The binder, a 63-residue minibinder, covers a helical stretch on the surface of a GNAT family N-acetyltransferase from Bacteroidales, along with neighbouring strands and loops.

Target: MIRDLQEKDIPRILDIWLDSNLEAHHFISDGFWFKNLPFVETTLPQSEVYVCLFHDSIVGFIGLSDDFIEGLFVASEYRSQGIGKQLLDYVKQEHHTLKLNVYIKNMRAVDFYKRNGFHINTNFIDEQTGENNHEMIWSKRQVL

Starting binder: SPRFEIPQWFLGFLKRLAKRDPEKAKKLYEGIEEVVREANENPDADEEYLRRKMREVFKEYNR

Predicted complex (target, then binder):
């Protein structure tokens, strides 16, 4: 169901990452995502990463550094089946606060995070793309 | 602007890594900065060249 990343998973994780970003970000050149791919590959072993399996295939993943969500991605064929929420709920169990950045024009992702308890904290411009981003934050309710 | 740059989000990632492991973050930054500089100096470098060189940095610092 959900487990830690294994080194063998990395090629599939990168495919999901690339396909998801190309699909979600038509307002950004495809070349941007291809140029970023090597940097993503270097972050994976240094990150807290969980993969979601469905019928023995990886269908999504979430990567974090401490409380910062580096990325959350679900393969397009498996969207709207609650996989993104499952991955997010998994990491919420061990974190009091979570932060992330998301392009404002990626309205599907912004709406997803809002439905899952995140709020917009600040905005900024990604200088390399010229595109506006939200920094979004979730905080766990106090556990008694 | 150069053909290859270290992305802003990656610098953010390194800053977060440095809070946990400053030596690893420093070595990773230095290795990647050198690869990006060398790629910009090589007229034949493309995205696959960069990816291959970055894998070499990764193997050295994660073993």
């Amino acid at each position: 169901m959900i487990r830690d990343l294994q080194e063998k998973d990395i090629p599939r994780i990168l495919d999901i990452w690339l396909d998801s970003n190309l699909e979600a970000h038509h307002f950004i050149s495809d070349g941007f995502w291809f140029k970023n791919l090597p940097f993503v590959e270097t972050t994976l072993p240094q990150s807290e990463v969980y993969v979601c399996l469905f019928h023995d295939s990886i269908v999504g993943f979430i990567g974090l550094s401490d409380d910062f969500i580096e990325g959350l991605f679900v393969a397009s064929e498996y969207r709207s089946q609650g996989i993104g929420k499952q991955l997010l709920d998994y990491v919420k169990q061990e974190h009091h606060t979570l932060k992330l950045n998301v392009y404002i024009k990626n309205m599907r992702a912004v709406d997803f995070y809002k439905r899952n308890g995140f709020h917009i904290n600040t905005n900024f411009i990604d200088e390399q793309t010229g595109e506006n981003n939200h920094e979004m934050i979730w905080s766990k309710r106090q556990v008694l | 602007s150069p053909r290859f740059e270290i992305p802003q989000w990656f610098l953010g990632f390194l800053k977060r890594l440095a809070k946990r492991d400053p030596e690893k973050a420093k070595k990773l930054y230095e290795g990647i900065e050198e690869v990006v500089r060398e790629a910009n100096e090589n007229p034949d470098a493309d995205e696959e060249y960069l990816r291959r060189k970055m894998r070499e940095v990764f193997k050295e610092y994660n073993r």

The covered stretch runs from target F34 to Q46, with nonpolar P38 and F39 in the middle. To its sides lie target S65, D66, F68 and E70, and the segment D126 to Q128. Every structure and outcome here is a prediction, with no measured affinity behind it.

## Mutant 1: W9→F

Predicted affinity after W9→F stands far below that of the starting design, our first incumbent. In the binder's first helix, W9 lies against target F39, V40 and T43. Phenylalanine keeps the first two and touches N36 but loses T43, suggesting that this spot needs the larger indole ring.

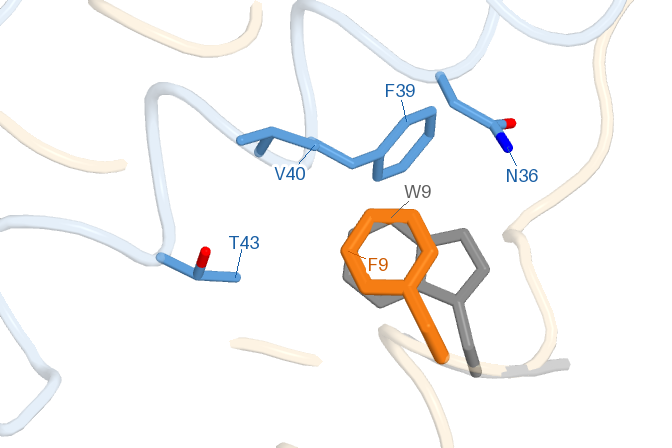
W9→F beside target N36, F39, V40 and T43, with the old side chain gray, the new one orange and target residues blue. Throughout, dashed lines are the polar contacts of just the one model drawn; the text goes by what most predictions agree on, which may be fewer bonds.

## Mutant 2: I32→T

Modelling places I32→T above the incumbent, which it replaces. Both side chains at this second-helix position touch target F39. Binder F58 picks up target T42, but three contacts elsewhere disappear, so the contacts don't really explain the gain.

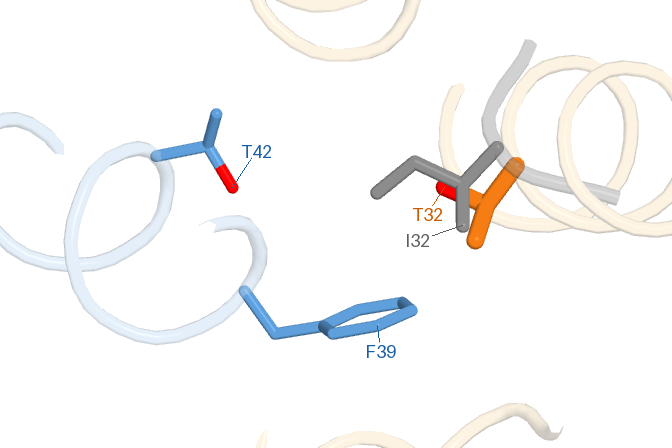
I32→T with target F39 and T42.

## Mutant 3: F4→Y/Q8→N/M54→L

With F4→Y/Q8→N/M54→L, predicted binding goes up, and all three carry forward. Binder Y4, in the opening loop, rests on target K35, where phenylalanine had no steady contact. N8 keeps its hold on target Q128, and its shorter amide adds a hydrogen bond to D126. L54, in the third helix, touches target P38 as well as F39. Any of these could contribute.

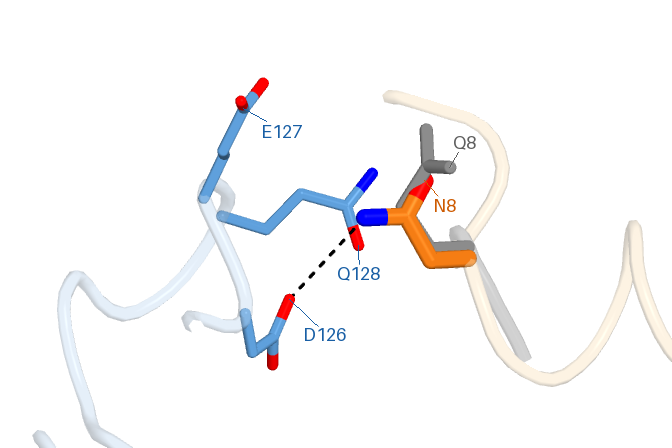
Q8→N with target D126, E127 and Q128.

## Mutant 4: Y4→H/F13→V/K24→E

The Y4→H/F13→V/K24→E variant's expected affinity is far lower than the incumbent's, and no reliable binding mode emerges. Valine may be too short to replace binder F13 against target T43 and Q46. The substitutions also reverse the charge of K24, which hydrogen-bonds to Q46, and shrink the ring on target K35, so blame can't be assigned.

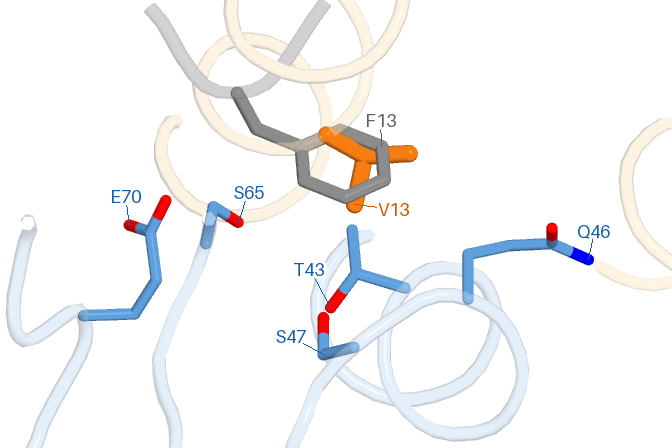
F13→V overlaid on the incumbent's pose, with target T43, Q46, S47, S65 and E70.

## Mutant 5: R3→Y/E47→W/L54→I

Computed affinity after R3→Y/E47→W/L54→I is about level with the incumbent's, so none is kept. Binder Y3 retains the backbone hydrogen bond to target K35 and also leans on that residue. W47 gives up K35 and only grazes F34 and P38, while I54 adds T42. Binder V36 and L50 lose target F39, so gains and losses may cancel.

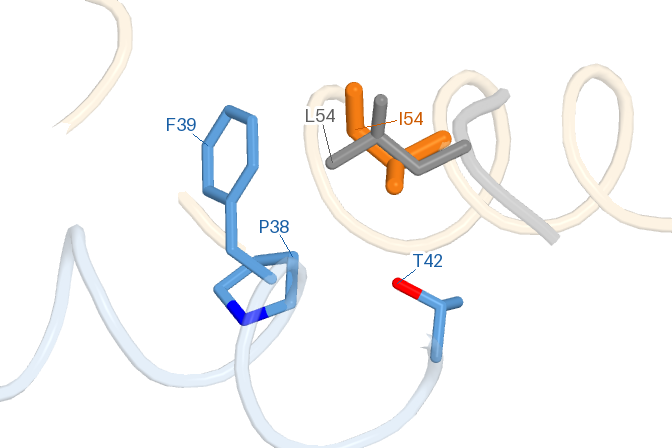
L54→I with target P38, F39 and T42.

## Mutant 6: P7→R/K24→F/F58→L

The prediction puts P7→R/K24→F/F58→L far below the incumbent, without a credible docked arrangement. Binder P7 sits on target N36 and F39 and probably stiffens the approach to the first helix, which arginine would not do. F24 cannot make lysine's hydrogen bond to target Q46, and L58 offers T42 less surface. Each is a plausible cost.

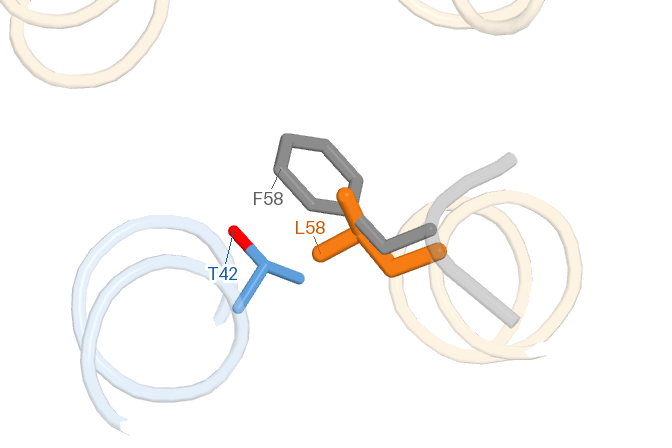
F58→L overlaid on the incumbent's pose, with target T42.

## Mutant 7: R16→Y

For R16→Y, predicted binding drops steeply and the complex becomes uncertain. This time a single substitution is responsible. From the first helix, binder R16 lies along target S65 and F68 and forms a salt bridge with E70. Tyrosine offers a packing surface but no positive charge, so arginine's charge and flexible reach likely matter.

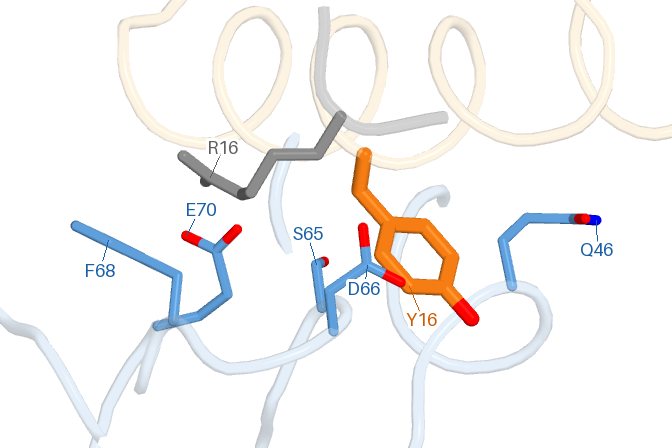
R16→Y overlaid on the incumbent's pose, with target S65, D66, F68 and E70.

## Mutant 8: E33→A

The E33→A variant's modelled affinity is about the same as the incumbent's, and it is not adopted. Neither residue at this second-helix position makes steady contact with the target, which fits the neutral result.

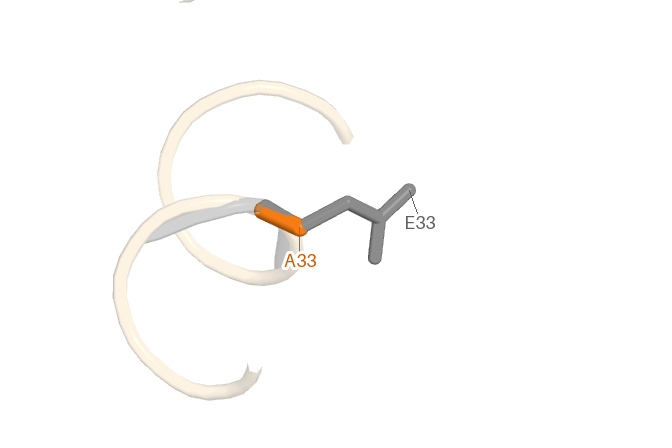
E33→A, with no target residue close enough to draw.

## Mutant 9: F10→I/R51→F

Expected affinity after F10→I/R51→F falls far short of the incumbent's, with no dependable placement on the target. Binder F10 covers target F39 and T43, while R51 lies on P38 and pairs with E41. The mutant removes both a ring from the nonpolar centre and a salt bridge at its edge, and either could be costly.

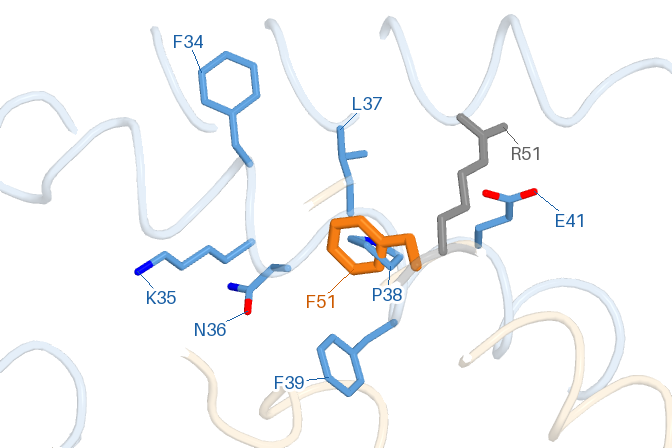
R51→F overlaid on the incumbent's pose, with target F34, P38, F39 and E41.

## Mutant 10: E5→L

Modelling ranks E5→L roughly even with the incumbent, which stays. Glutamate and leucine both touch target Q128 from the binder's opening loop, so this contact apparently doesn't depend on charge.

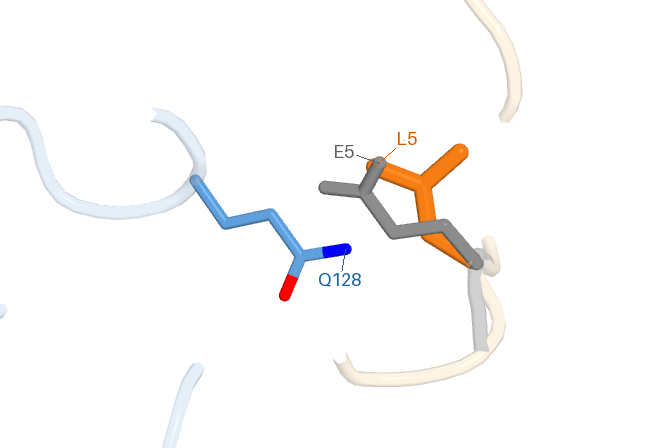
E5→L with target Q128.

## Mutant 11: R16→M/R51→W/R63→Y

With R16→M/R51→W/R63→Y, predicted binding goes down and the binder sits differently. The salt bridges from R16 and R51 to target E70 and E41 are gone. M16 only brushes E41, and W51 lands on target D30, G31, F34 and K35. Terminal residue 63, formerly skimming target P45 and Q46, makes a backbone hydrogen bond to D15. The two bridges may help fix the original orientation.

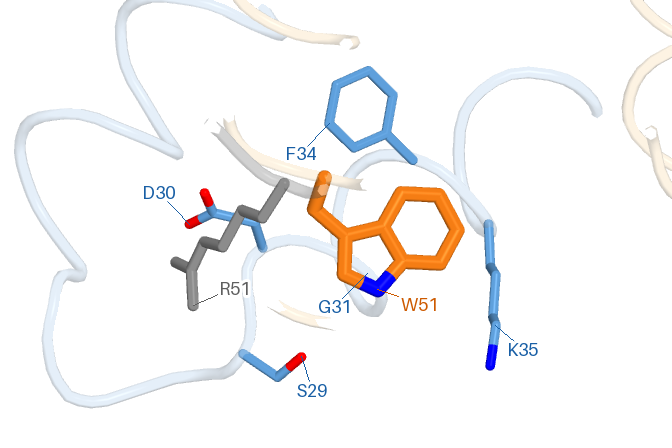
R51→W with target D30, G31, F34 and K35, the old binder overlaid on the new pose.

## Mutant 12: R16→L/R55→F

The R16→L/R55→F variant's computed affinity is much lower than the incumbent's, and its position is unresolved. Binder R55, in the third helix, is a second partner for target E41. Neither nonpolar replacement can pair with a glutamate, though losing R16 might suffice, given mutant 7.

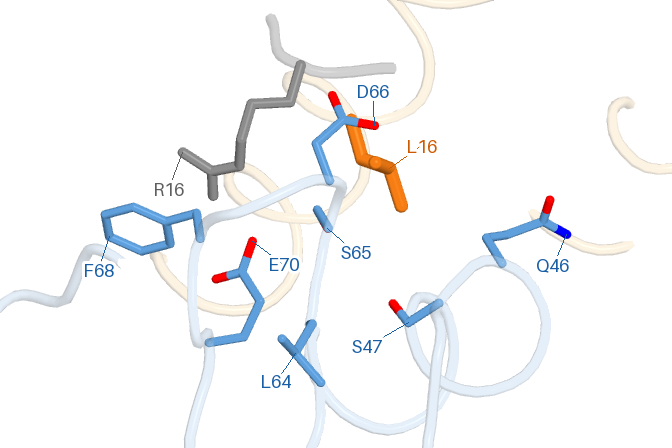
R16→L overlaid on the incumbent's pose, with target S65, D66, F68 and E70.

## Mutant 13: R20→M/L50→F

Predicted affinity after R20→M/L50→F stands well below the incumbent's, with no convincing complex. Methionine cannot keep binder R20's salt bridge to target D66, and phenylalanine may crowd the spot where L50 meets P38 and F39. The two effects can't be separated.

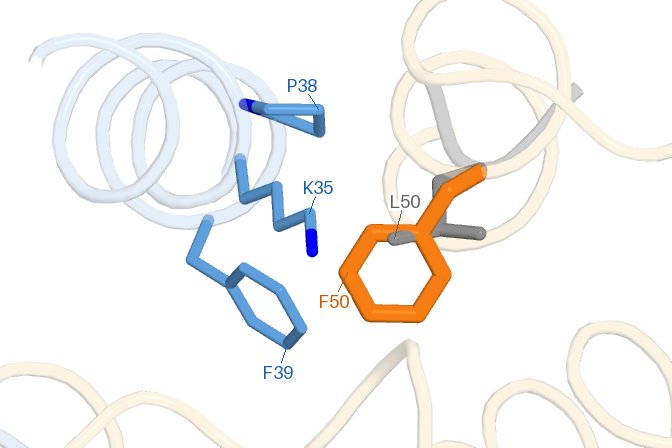
L50→F overlaid on the incumbent's pose, with target K35, P38 and F39.

## Mutant 14: Y4→L/R16→L/R55→K

The calculation places Y4→L/R16→L/R55→K far beneath the incumbent and finds no trustworthy fit. Lysine preserves the charge facing target E41, but the ring on K35 and the bridge to E70 are removed. With R16 gone, we learn little about the other two substitutions.

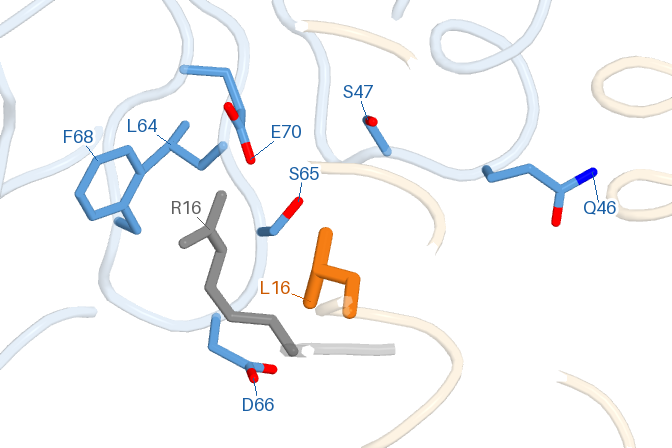
R16→L overlaid on the incumbent's pose, with target Q46, S65, F68 and E70.

## Mutant 15: R16→M/K24→R/E47→Q

For R16→M/K24→R/E47→Q, expected binding falls sharply, leaving no well-defined binding mode. R24 could in principle still hydrogen-bond to target Q46, and Q47 could still touch K35. Methionine's inability to pair with target E70 is therefore the likeliest cause.

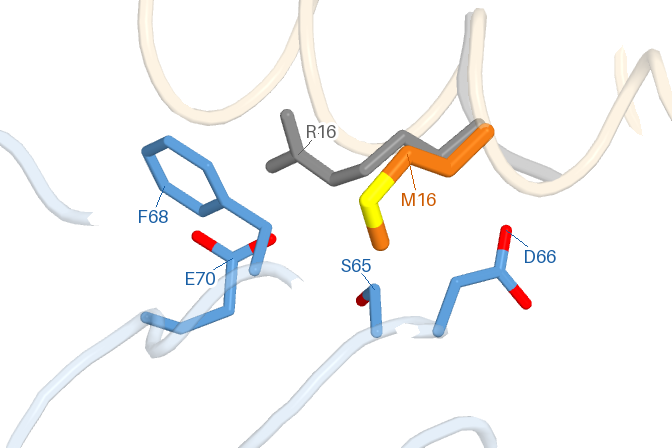
R16→M overlaid on the incumbent's pose, with target S65, D66, F68 and E70.

## Mutant 16: F13→W/E47→L

The F13→W/E47→L variant's predicted affinity is higher than the incumbent's, and both substitutions stay. Binder W13 keeps target T43 and Q46, extends to E70 and hydrogen-bonds to S47, something phenylalanine's ring cannot do. L47 keeps target K35 and adds F34, a natural partner for a nonpolar side chain. Neither substitution is tested alone.

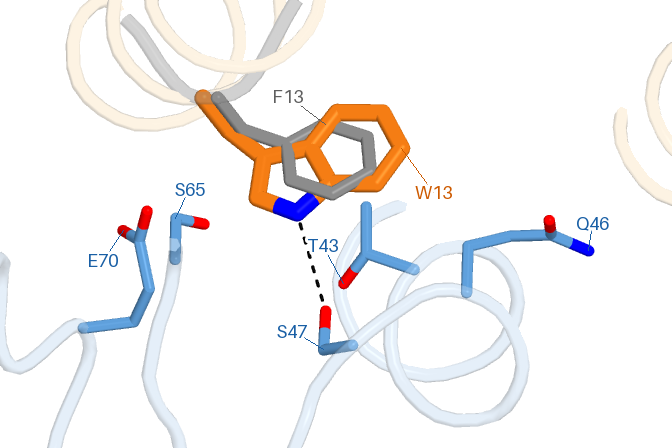
F13→W with target T43, Q46, S47, S65 and E70.

## What the target wants

Mutant 16 is the best overall, carrying F4→Y/Q8→N/F13→W/I32→T/E47→L/M54→L. It is predicted to bind far better than the start, with a confidently modelled interface.

Final binder: SPRYEIPNWFLGWLKRLAKRDPEKAKKLYEGTEEVVREANENPDADLEYLRRKLREVFKEYNR

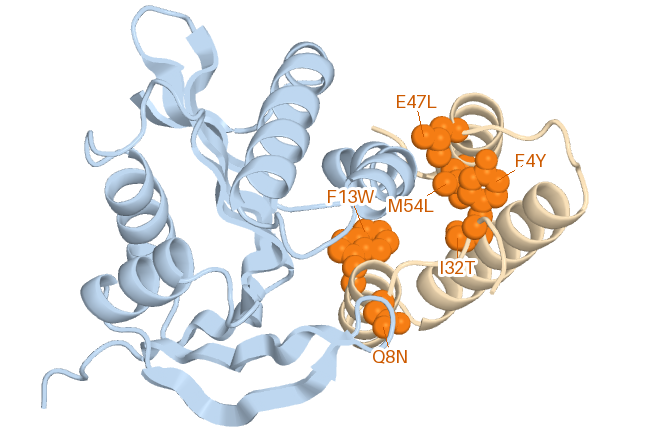
The final complex, with the target pale blue, the binder pale orange and side chains that differ from the start as orange spheres.

The predictions favor a nonpolar centre around target P38, F39 and T43, supplied by binder P7, W9, F10, L50 and L54, with the smaller T32 preferred to isoleucine. Around it they favor positive side chains facing the target's acids: R16 for E70, R20 for D66 and R51 for E41. At the rim, the best design sets Y4 and L47 against target K35, and uses N8, W13 and K24 to hydrogen-bond to target D126, S47 and Q46.

The firmest lessons come from single substitutions: avoid shrinking W9 or giving up R16. Stripping the other arginines or shrinking binder rings at 10, 13 and 58 also looks risky, though that evidence comes only from combined changes. Binder positions 5 and 33 appear more forgiving.